# Fitting a Helical Minibinder to a Ferredoxin Surface

The surface covered in this design is a patch of loops and short helical stretches on a bacterial 4Fe-4S ferredoxin-type domain-containing protein. It offers nonpolar side chains for packing and exposed backbone for hydrogen bonding, and a 66-residue minibinder lays two helices across it. All structures and effects on binding described here are computed rather than measured, and may be mistaken.

Target sequence: MSGNRFLRPPGARTEKEFLSRCLQCGQCAQVCIFDCIVMHTGFNPFVAGTPEINPKIAACHLCMRCSAICPSDALHDIPIEQVRMGFAEIDRKKCYQWAEFLLCRSCYERCPIKWVAMELERGEYPVITDKCAGCGLCEHVCPAKAIIVTPTRYVDAGRKNDGGK

Starting binder sequence: DEELKELIEHMFEIFYNLYRYLYTSLKKSKSKKEKKEIIKMFRRMYIKHLIKHTIYIIIILIKKLQ

This is the structural model for those sequences.
């Protein structure tokens, strides 16, 4: 699958600053107990050897060990509440619960921070709030593949040409 | 020349952060064992990045001669 929607591990600084700080040491991947961090193997000298997460294969559970071990602070040791790996969205036409095909709330049940990042509309319909950390676990577990997480690494704070939409 | 400039600037940023890691980590360390591991990590990463950046600079220079 060629869709390159890879996340940076939790605590990553902006992509420009992350790339300048990351020593490509691999310690974040070694400490990850969910084995979701893979070091990039391409030929781009700026990106090669840097950590990535593909939530379709294995997802972050927000244990924060990788940000704690990072020797150069490329992964910033921050509270979980400040983690913004990406932005999760539910396609309600594909979601089994929203489309009324089946009872399902797997994304809600598996979310590591469901008390702030998830809600159940009418007690049944999963909704992702603006407190979502973007870890990708909901995308990983969704049986309908109705959830997509857009990585923050490709979108810095505010788009320069987005002023006054 | 913009490609070469970007790579050289990136190289300097990496080495700056390597020396910063060495300085701050040695300052915080409390034992000879911790200091030894910090220096070992620094050496390993320094050599890795020196080789990597040298190779990519050479590749860019060869490409420009064609």
């Amino acid at each position: 699958m060629s869709g390159n929607r890879f996340l940076r591990p939790p605590g990553a600084r902006t992509e420009k600053e992350f790339l300048s700080r990351c020593l490509q040491c691999g310690q974040c991947a070694q400490v990850c107990i969910f084995d979701c961090i893979v070091m990039h193997t391409g030929f781009n000298p700026f990106v090669a050897g840097t950590p990535e997460i593909n939530p379709k294969i294995a997802a972050c559970h927000l244990c924060m060990r990788c940000s704690a071990i990072c020797p150069s602070d490329a992964l910033h040791d921050i509270p979980i509440e400040q983690v913004r790996m990406g932005f999760a969205e539910i396609d309600r036409k594909k979601c089994y619960q929203w489309a009324e095909f089946l009872l399902c709330r797997s994304c809600y049940e598996r979310c590591p921070i469901k008390w702030v990042a998830m809600e159940l509309e009418r007690g049944e319909y999963p909704v992702i709030t603006d407190k979502c950390a973007g870890c990708g676990l909901c995308e990983h577990v969704c049986p309908a593949k109705a959830i997509i997480v857009t990585p923050t690494r490709y979108v810095d704070a505010g788009r320069k040409n987005d002023g006054g939409k | 020349d913009e490609e070469l400039k970007e790579l050289i600037e990136h190289m300097f940023e990496i080495f700056y952060n390597l020396y910063r890691y060495l300085y701050t980590s040695l300052k915080k360390s409390k034992s000879k064992k911790e200091k030894k591991e910090i220096i070992k990590m620094f050496r390993r990463m320094y050599i890795k990045h020196l080789i990597k950046h040298t190779i990519y600079i050479i590749i860019i220079l060869i490409k420009k001669l064609q």

The binder's first helix runs along target residues Leu19 to Leu23, reaching target Phe46 at one end and target Pro71 at the other. The second helix covers target Leu23 to Cys25 and extends to the target loop around Pro45. Each trial alters the incumbent, the best design so far, and is compared with it.

## Around target Ser20 and Leu23

Trial 1 changes leucine 18 to proline in the binder's first helix, where the leucine rests against target Leu23. The variant's predicted grip on the target loosens greatly, and the starting design stays. No reliable bound arrangement emerges. Proline lacks the amide hydrogen that a helix uses for internal bonding, so it probably distorts the scaffold.

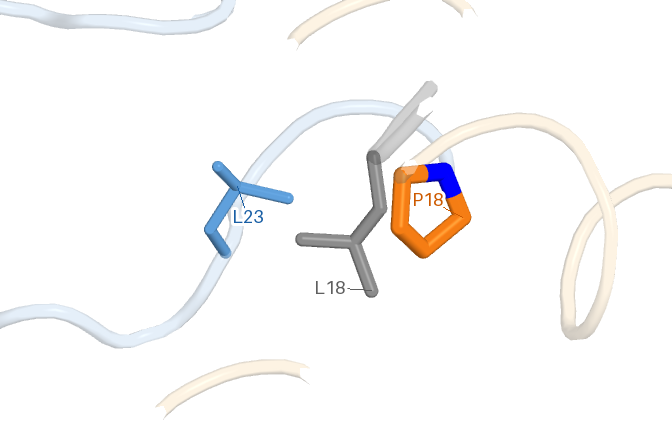
Leucine 18 to proline beside target Leu23, with the variant laid onto the earlier pose, the old side chain gray, the new one orange and target residues blue. In every panel, a dashed line is a polar contact in that particular model; a bond that most other predictions lack is treated as absent in the text.

Trial 2 combines glutamate 13 to aspartate with histidine 53 to tyrosine. The glutamate lies against target Ser20, while the histidine has no steady partner. The pair yields a binder predicted to grip more firmly than the incumbent, and both replacements are carried forward. Binder Asp13 keeps the serine contact, and binder Tyr53 forms a hydrogen bond to target Gln24. Tyrosine's longer reach may help, although neither replacement is tested alone.

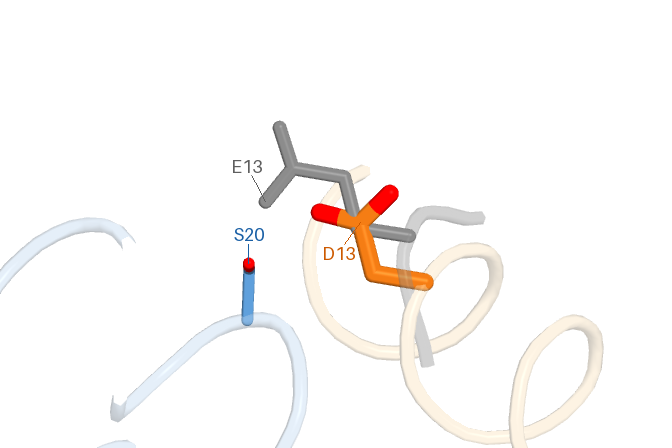
Glutamate 13 to aspartate beside target Ser20.

Trial 3 changes isoleucine 14 to threonine. In the incumbent, the isoleucine grazes target Leu19, Ser20, Cys22, Leu23 and Gln24. According to the structural model, the replacement decreases binding, and it is dropped. Threonine brushes only target Ser20 and Leu23, and binder Lys52 loses its contacts with target Pro45 and Ala48. A smaller, polar side chain probably fills this space less well.

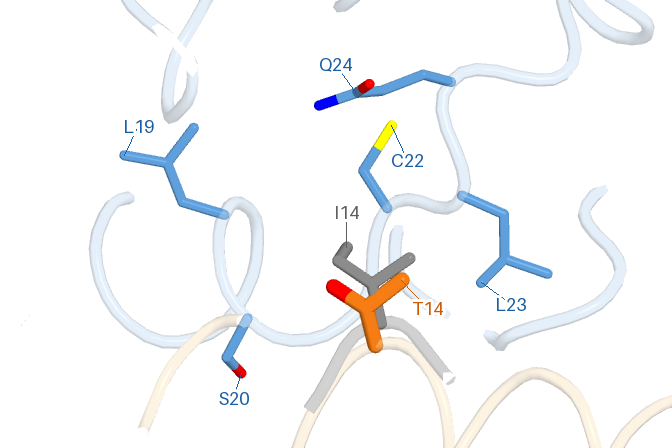
Isoleucine 14 to threonine among target Leu19, Ser20, Cys22, Leu23 and Gln24.

Trial 4 changes leucine 7 to alanine, isoleucine 14 to methionine and tyrosine 56 to leucine. The leucine covers target Pro45 and Phe46, and the isoleucine makes its light contacts. The tyrosine lies on target Phe43 and Pro45, bonding to the former's backbone. The modelled grip loosens, so the incumbent stands. Binder Met14 settles against target Cys22 and Leu23, but Ala7 only skims target Phe46, and Leu56 retains only target Pro45. Thinner coverage of that loop may outweigh anything methionine adds.

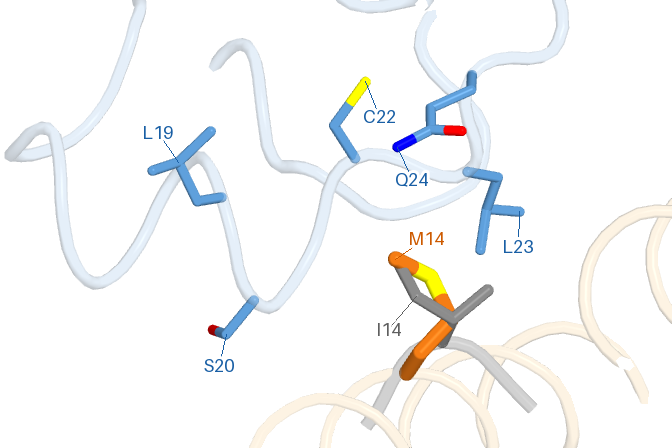
Isoleucine 14 to methionine among target Leu19, Ser20, Cys22, Leu23 and Gln24.

## The second helix, from target Pro45 to Cys25

Trial 5 changes isoleucine 14 to leucine, tyrosine 56 to threonine and lysine 63 to leucine. The first two start with the contacts just described, and the lysine has no lasting contact. The set yields a binder expected to grip less firmly than the incumbent, and it is discarded. Binder Leu14 touches lightly, Leu63 remains unengaged, and Thr56 meets only target Pro45. Binder Met45 and His49 also stop packing against target Leu23, which suggests a shift in how the second helix sits.

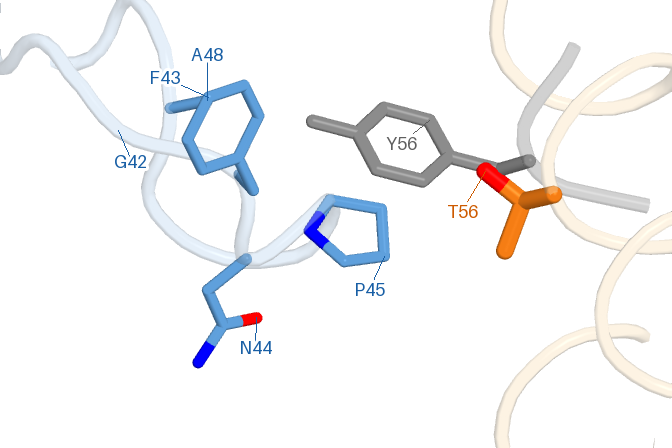
Tyrosine 56 to threonine near target Phe43, Asn44 and Pro45.

Trial 6 changes methionine 41 to phenylalanine, where the methionine contacts target Cys25 and Gln27. According to the structural model, this greatly increases binding, and the variant becomes the incumbent. Binder Phe41 keeps both partners and adds target Pro71. Elsewhere, binder His10 gains a hydrogen bond to the backbone of target Leu19, while binder Lys52 releases target Pro45 and Ala48. The broad, rigid ring probably covers this patch better than a flexible methionine, and aromatic faces commonly pack well against proline.

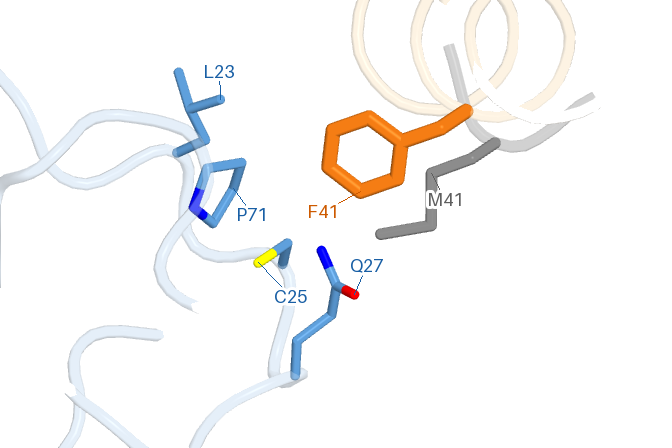
Methionine 41 to phenylalanine among target Leu23, Cys25, Gln27 and Pro71.

## Beside target Arg21 and Cys22

Trial 7 changes asparagine 17 to histidine, serine 29 to alanine and lysine 63 to arginine. Only the asparagine engages the target, bonding to the backbone of its Ser20 and leaning on its Arg21. The predicted grip tightens, and all three replacements are kept. Binder His17 retains the packing without the hydrogen bond, while Ala29, in the binder's loop, and Arg63 make no steady contact. Binder Arg20 no longer sits close to target Arg21, so reduced charge repulsion may contribute, but no single replacement can be credited.

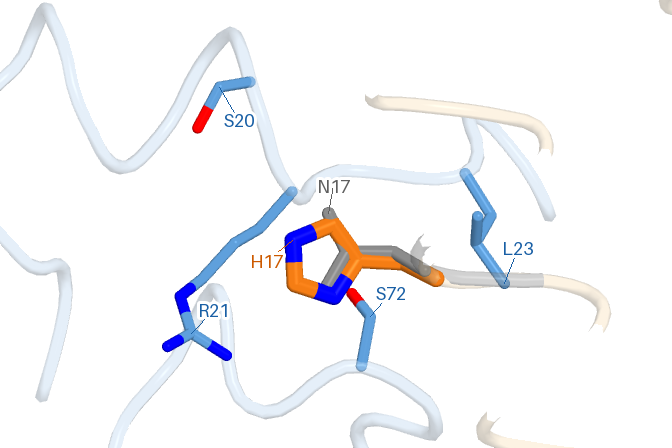
Asparagine 17 to histidine near target Ser20, Arg21, Leu23 and Ser72.

Trial 8 changes isoleucine 14 to tryptophan. The isoleucine now lightly touches target Leu19 through Leu23. The replacement yields a binder predicted to grip far less firmly, and the incumbent remains. Tryptophan bonds to the backbone of target Cys22 and presses on target Leu23, while binder His17 gains a bond to target Ser20. However, binder His10 loses its backbone bond, Asp13 leaves target Ser20, and Phe41 leaves target Gln27. The bulky ring seems to make its contacts by displacing others.

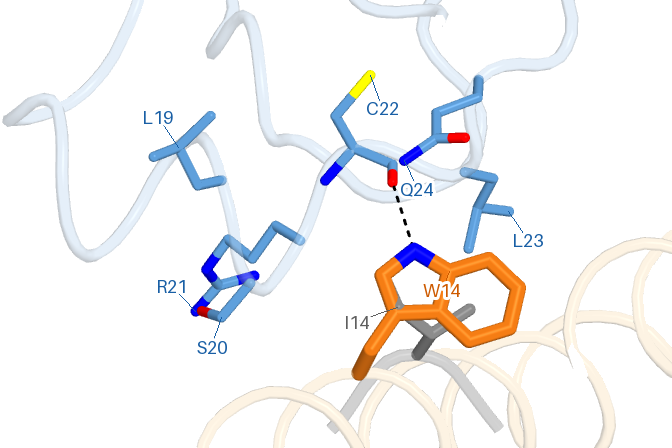
Isoleucine 14 to tryptophan beside target Leu19 through Gln24.

## At target Leu23 and Gln24

Trial 9 changes histidine 49 to tyrosine. The histidine nestles against target Leu23 and Gln24 and bonds to the leucine's backbone. According to the structural model, binding decreases sharply, and the replacement is rejected. Tyrosine preserves those contacts and adds a hydrogen bond to target Gln24, and binder Met45 and Lys52 gain contacts too. Although binder Phe41 loses target Gln27, the contacts do not explain so large a decline.

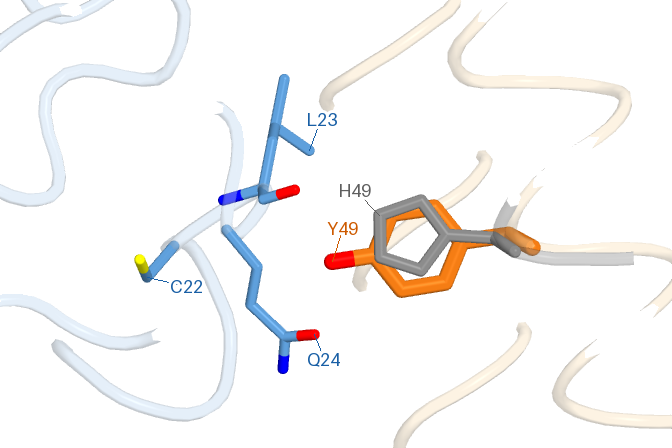
Histidine 49 to tyrosine beside target Cys22, Leu23 and Gln24.

Trial 10 pairs glutamate 6 to aspartate with histidine 49 to phenylalanine. The glutamate just reaches target Phe46, and the histidine holds target Leu23 and Gln24. The computed grip loosens, and neither replacement is retained. Binder Asp6 now lies against target Phe46. Binder Phe49 keeps the packing, but its ring has no polar group to bond with the backbone. That loss may contribute, though tyrosine keeps the bond and still fares poorly, so ring size may also matter.

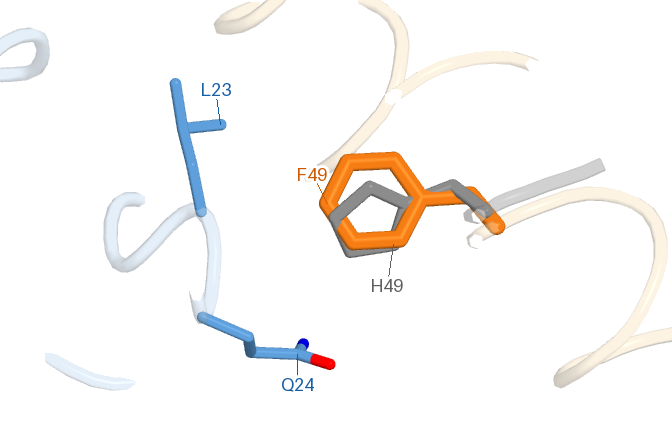
Histidine 49 to phenylalanine beside target Leu23 and Gln24.

Trial 11 changes leucine 7 to tyrosine and histidine 49 to glutamine. The leucine sits on target Pro45 and Phe46, the histidine on target Leu23 and Gln24. The pair yields a binder expected to grip far less firmly, and it is set aside. Binder Tyr7 loses the proline, while binder Gln49 bonds to both of the histidine's partners without packing against them. Hydrogen bonds may be a poor substitute for close fit here, although either replacement could be responsible.

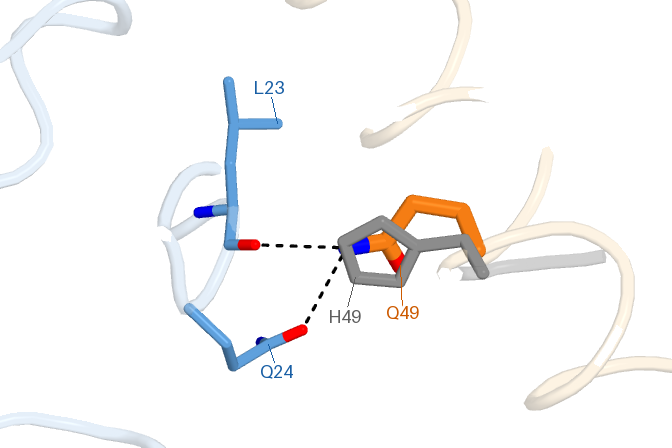
Histidine 49 to glutamine beside target Leu23 and Gln24.

## Across both helices and the target's Phe43 to Phe46 loop

Trial 12 changes leucine 7 to isoleucine, leucine 18 to histidine and lysine 48 to threonine. The old residues contact, respectively, target Pro45 and Phe46, target Leu23, and the backbone of target Gln24. According to the structural model, the set greatly decreases binding, leaving the incumbent in place. Binder Ile7 and His18 keep their partners, but Thr48 loses its hydrogen bond, as do binder His10 and Tyr56. Threonine's short reach and a polar ring against target Leu23 are both plausible costs.

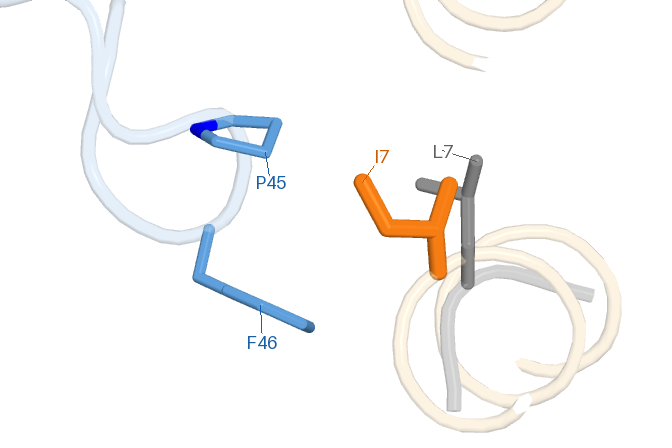
Leucine 7 to isoleucine beside target Pro45 and Phe46.

Trial 13 changes histidine 17 to tyrosine, methionine 45 to leucine and lysine 52 to threonine. These residues touch target Arg21, Cys25 and Gln24, respectively. The predicted grip loosens, and the variant is dropped. Binder Tyr17 adds target Ser20 and Leu45 adds target Leu23, but Thr52 makes no steady contact. Loss of the lysine's hydrogen bond, with reduced packing by binder His49 and Tyr56, may outweigh those gains.

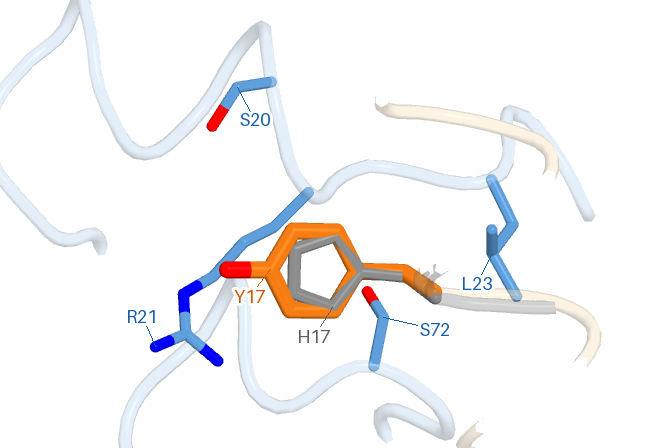
Histidine 17 to tyrosine near target Ser20, Arg21, Leu23 and Ser72.

Trial 14 changes tyrosine 56 to threonine alone. The tyrosine still covers target Phe43 and Pro45 and makes its backbone bond. The replacement yields a binder predicted to grip about as firmly as the incumbent, which is retained. Threonine keeps only target Pro45, which binder Lys52 now also contacts. The interactions with target Phe43 thus appear dispensable here, hinting that the decline in trial 5 involves its other replacements, although that incumbent is different.

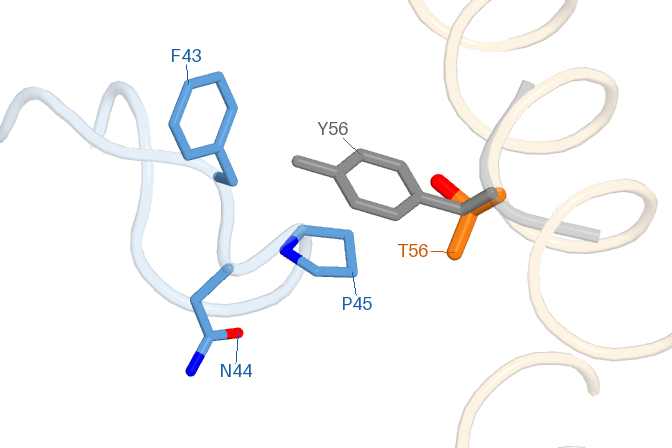
Tyrosine 56 to threonine beside target Phe43, Asn44 and Pro45.

Trial 15 changes leucine 18 to tyrosine, arginine 44 to isoleucine and tyrosine 56 to phenylalanine. The leucine meets target Leu23, the arginine has no regular partner, and the tyrosine holds target Phe43 and Pro45. According to the structural model, binding falls steeply, and the incumbent stays. Binder Tyr18 only grazes target Leu23, Ile44 remains free, and Phe56 packs without the hydrogen bond. Binder Phe41 also loses target Pro71, and Lys48 its backbone bond. Since position 56 tolerates threonine, poor fit at position 18 is a reasonable but unproven explanation.

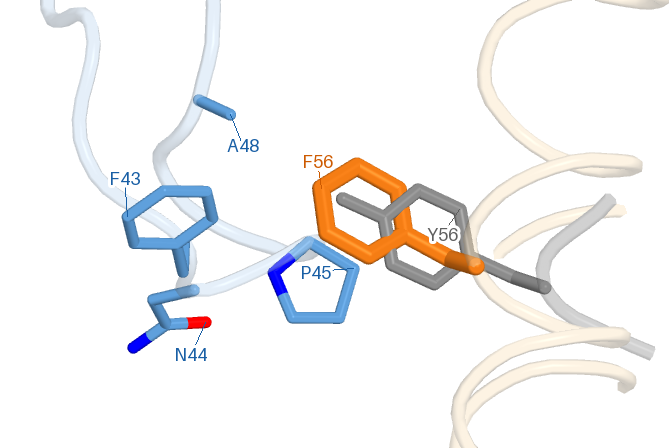
Tyrosine 56 to phenylalanine near target Phe43, Asn44, Pro45 and Ala48.

Trial 16 changes histidine 10 to phenylalanine, histidine 49 to phenylalanine and tyrosine 56 to asparagine. The old side chains bond to the target's backbone at Leu19, Leu23 and Phe43, respectively. The modelled grip loosens greatly, and the set is rejected. All three new residues touch the target, but those bonds vanish, and binder Phe41 loses target Gln27 and Pro71. Together the replacements probably unsettle the seating of both helices.

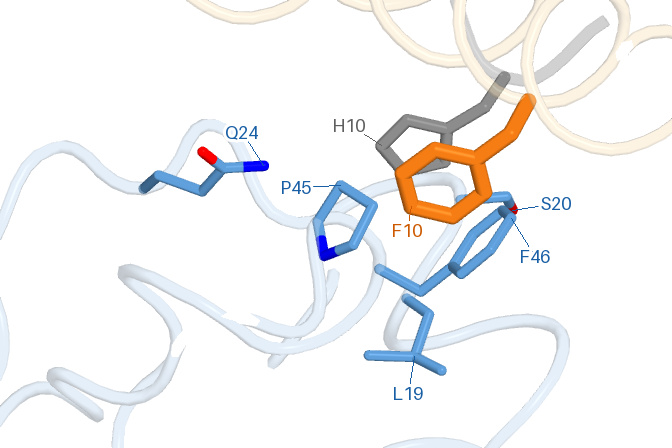
Histidine 10 to phenylalanine near target Leu19, Ser20, Gln24, Pro45 and Phe46.

## The whole interface

The best design is the incumbent from trial 7, with a confidently modelled interface and far better predicted binding than the start. Its new residues are Asp13, His17, Ala29, Phe41, Tyr53 and Arg63.

Final binder sequence: DEELKELIEHMFDIFYHLYRYLYTSLKKAKSKKEKKEIIKFFRRMYIKHLIKYTIYIIIILIRKLQ

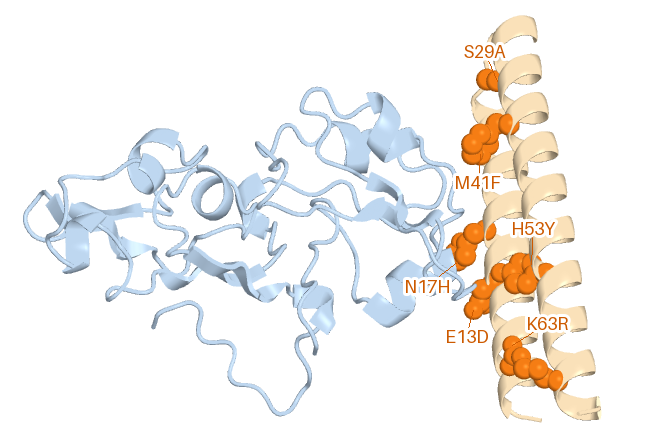
The final complex, with the target pale blue, the binder pale orange and side chains that differ from the start as orange spheres.

The predictions favor phenylalanine at binder position 41, spanning target Cys25, Gln27 and Pro71, the only gain traced to a single replacement. Around target Leu23 they favor histidine at 49, which combines compact packing with a backbone bond, and medium-sized aliphatic residues, isoleucine at 14 and leucine at 18. With less certainty, because the evidence comes from combined replacements, they favor leucine at 7 on target Pro45 and Phe46, histidines at 10 and 17, and lysines at 48 and 52 reaching target Gln24. Position 56 accepts either tyrosine or threonine.

The predictions argue against proline at 18, a small polar or very bulky residue at 14, and a larger ring at 49. On this surface, they often favor preserving the fit of both helices over adding another hydrogen bond.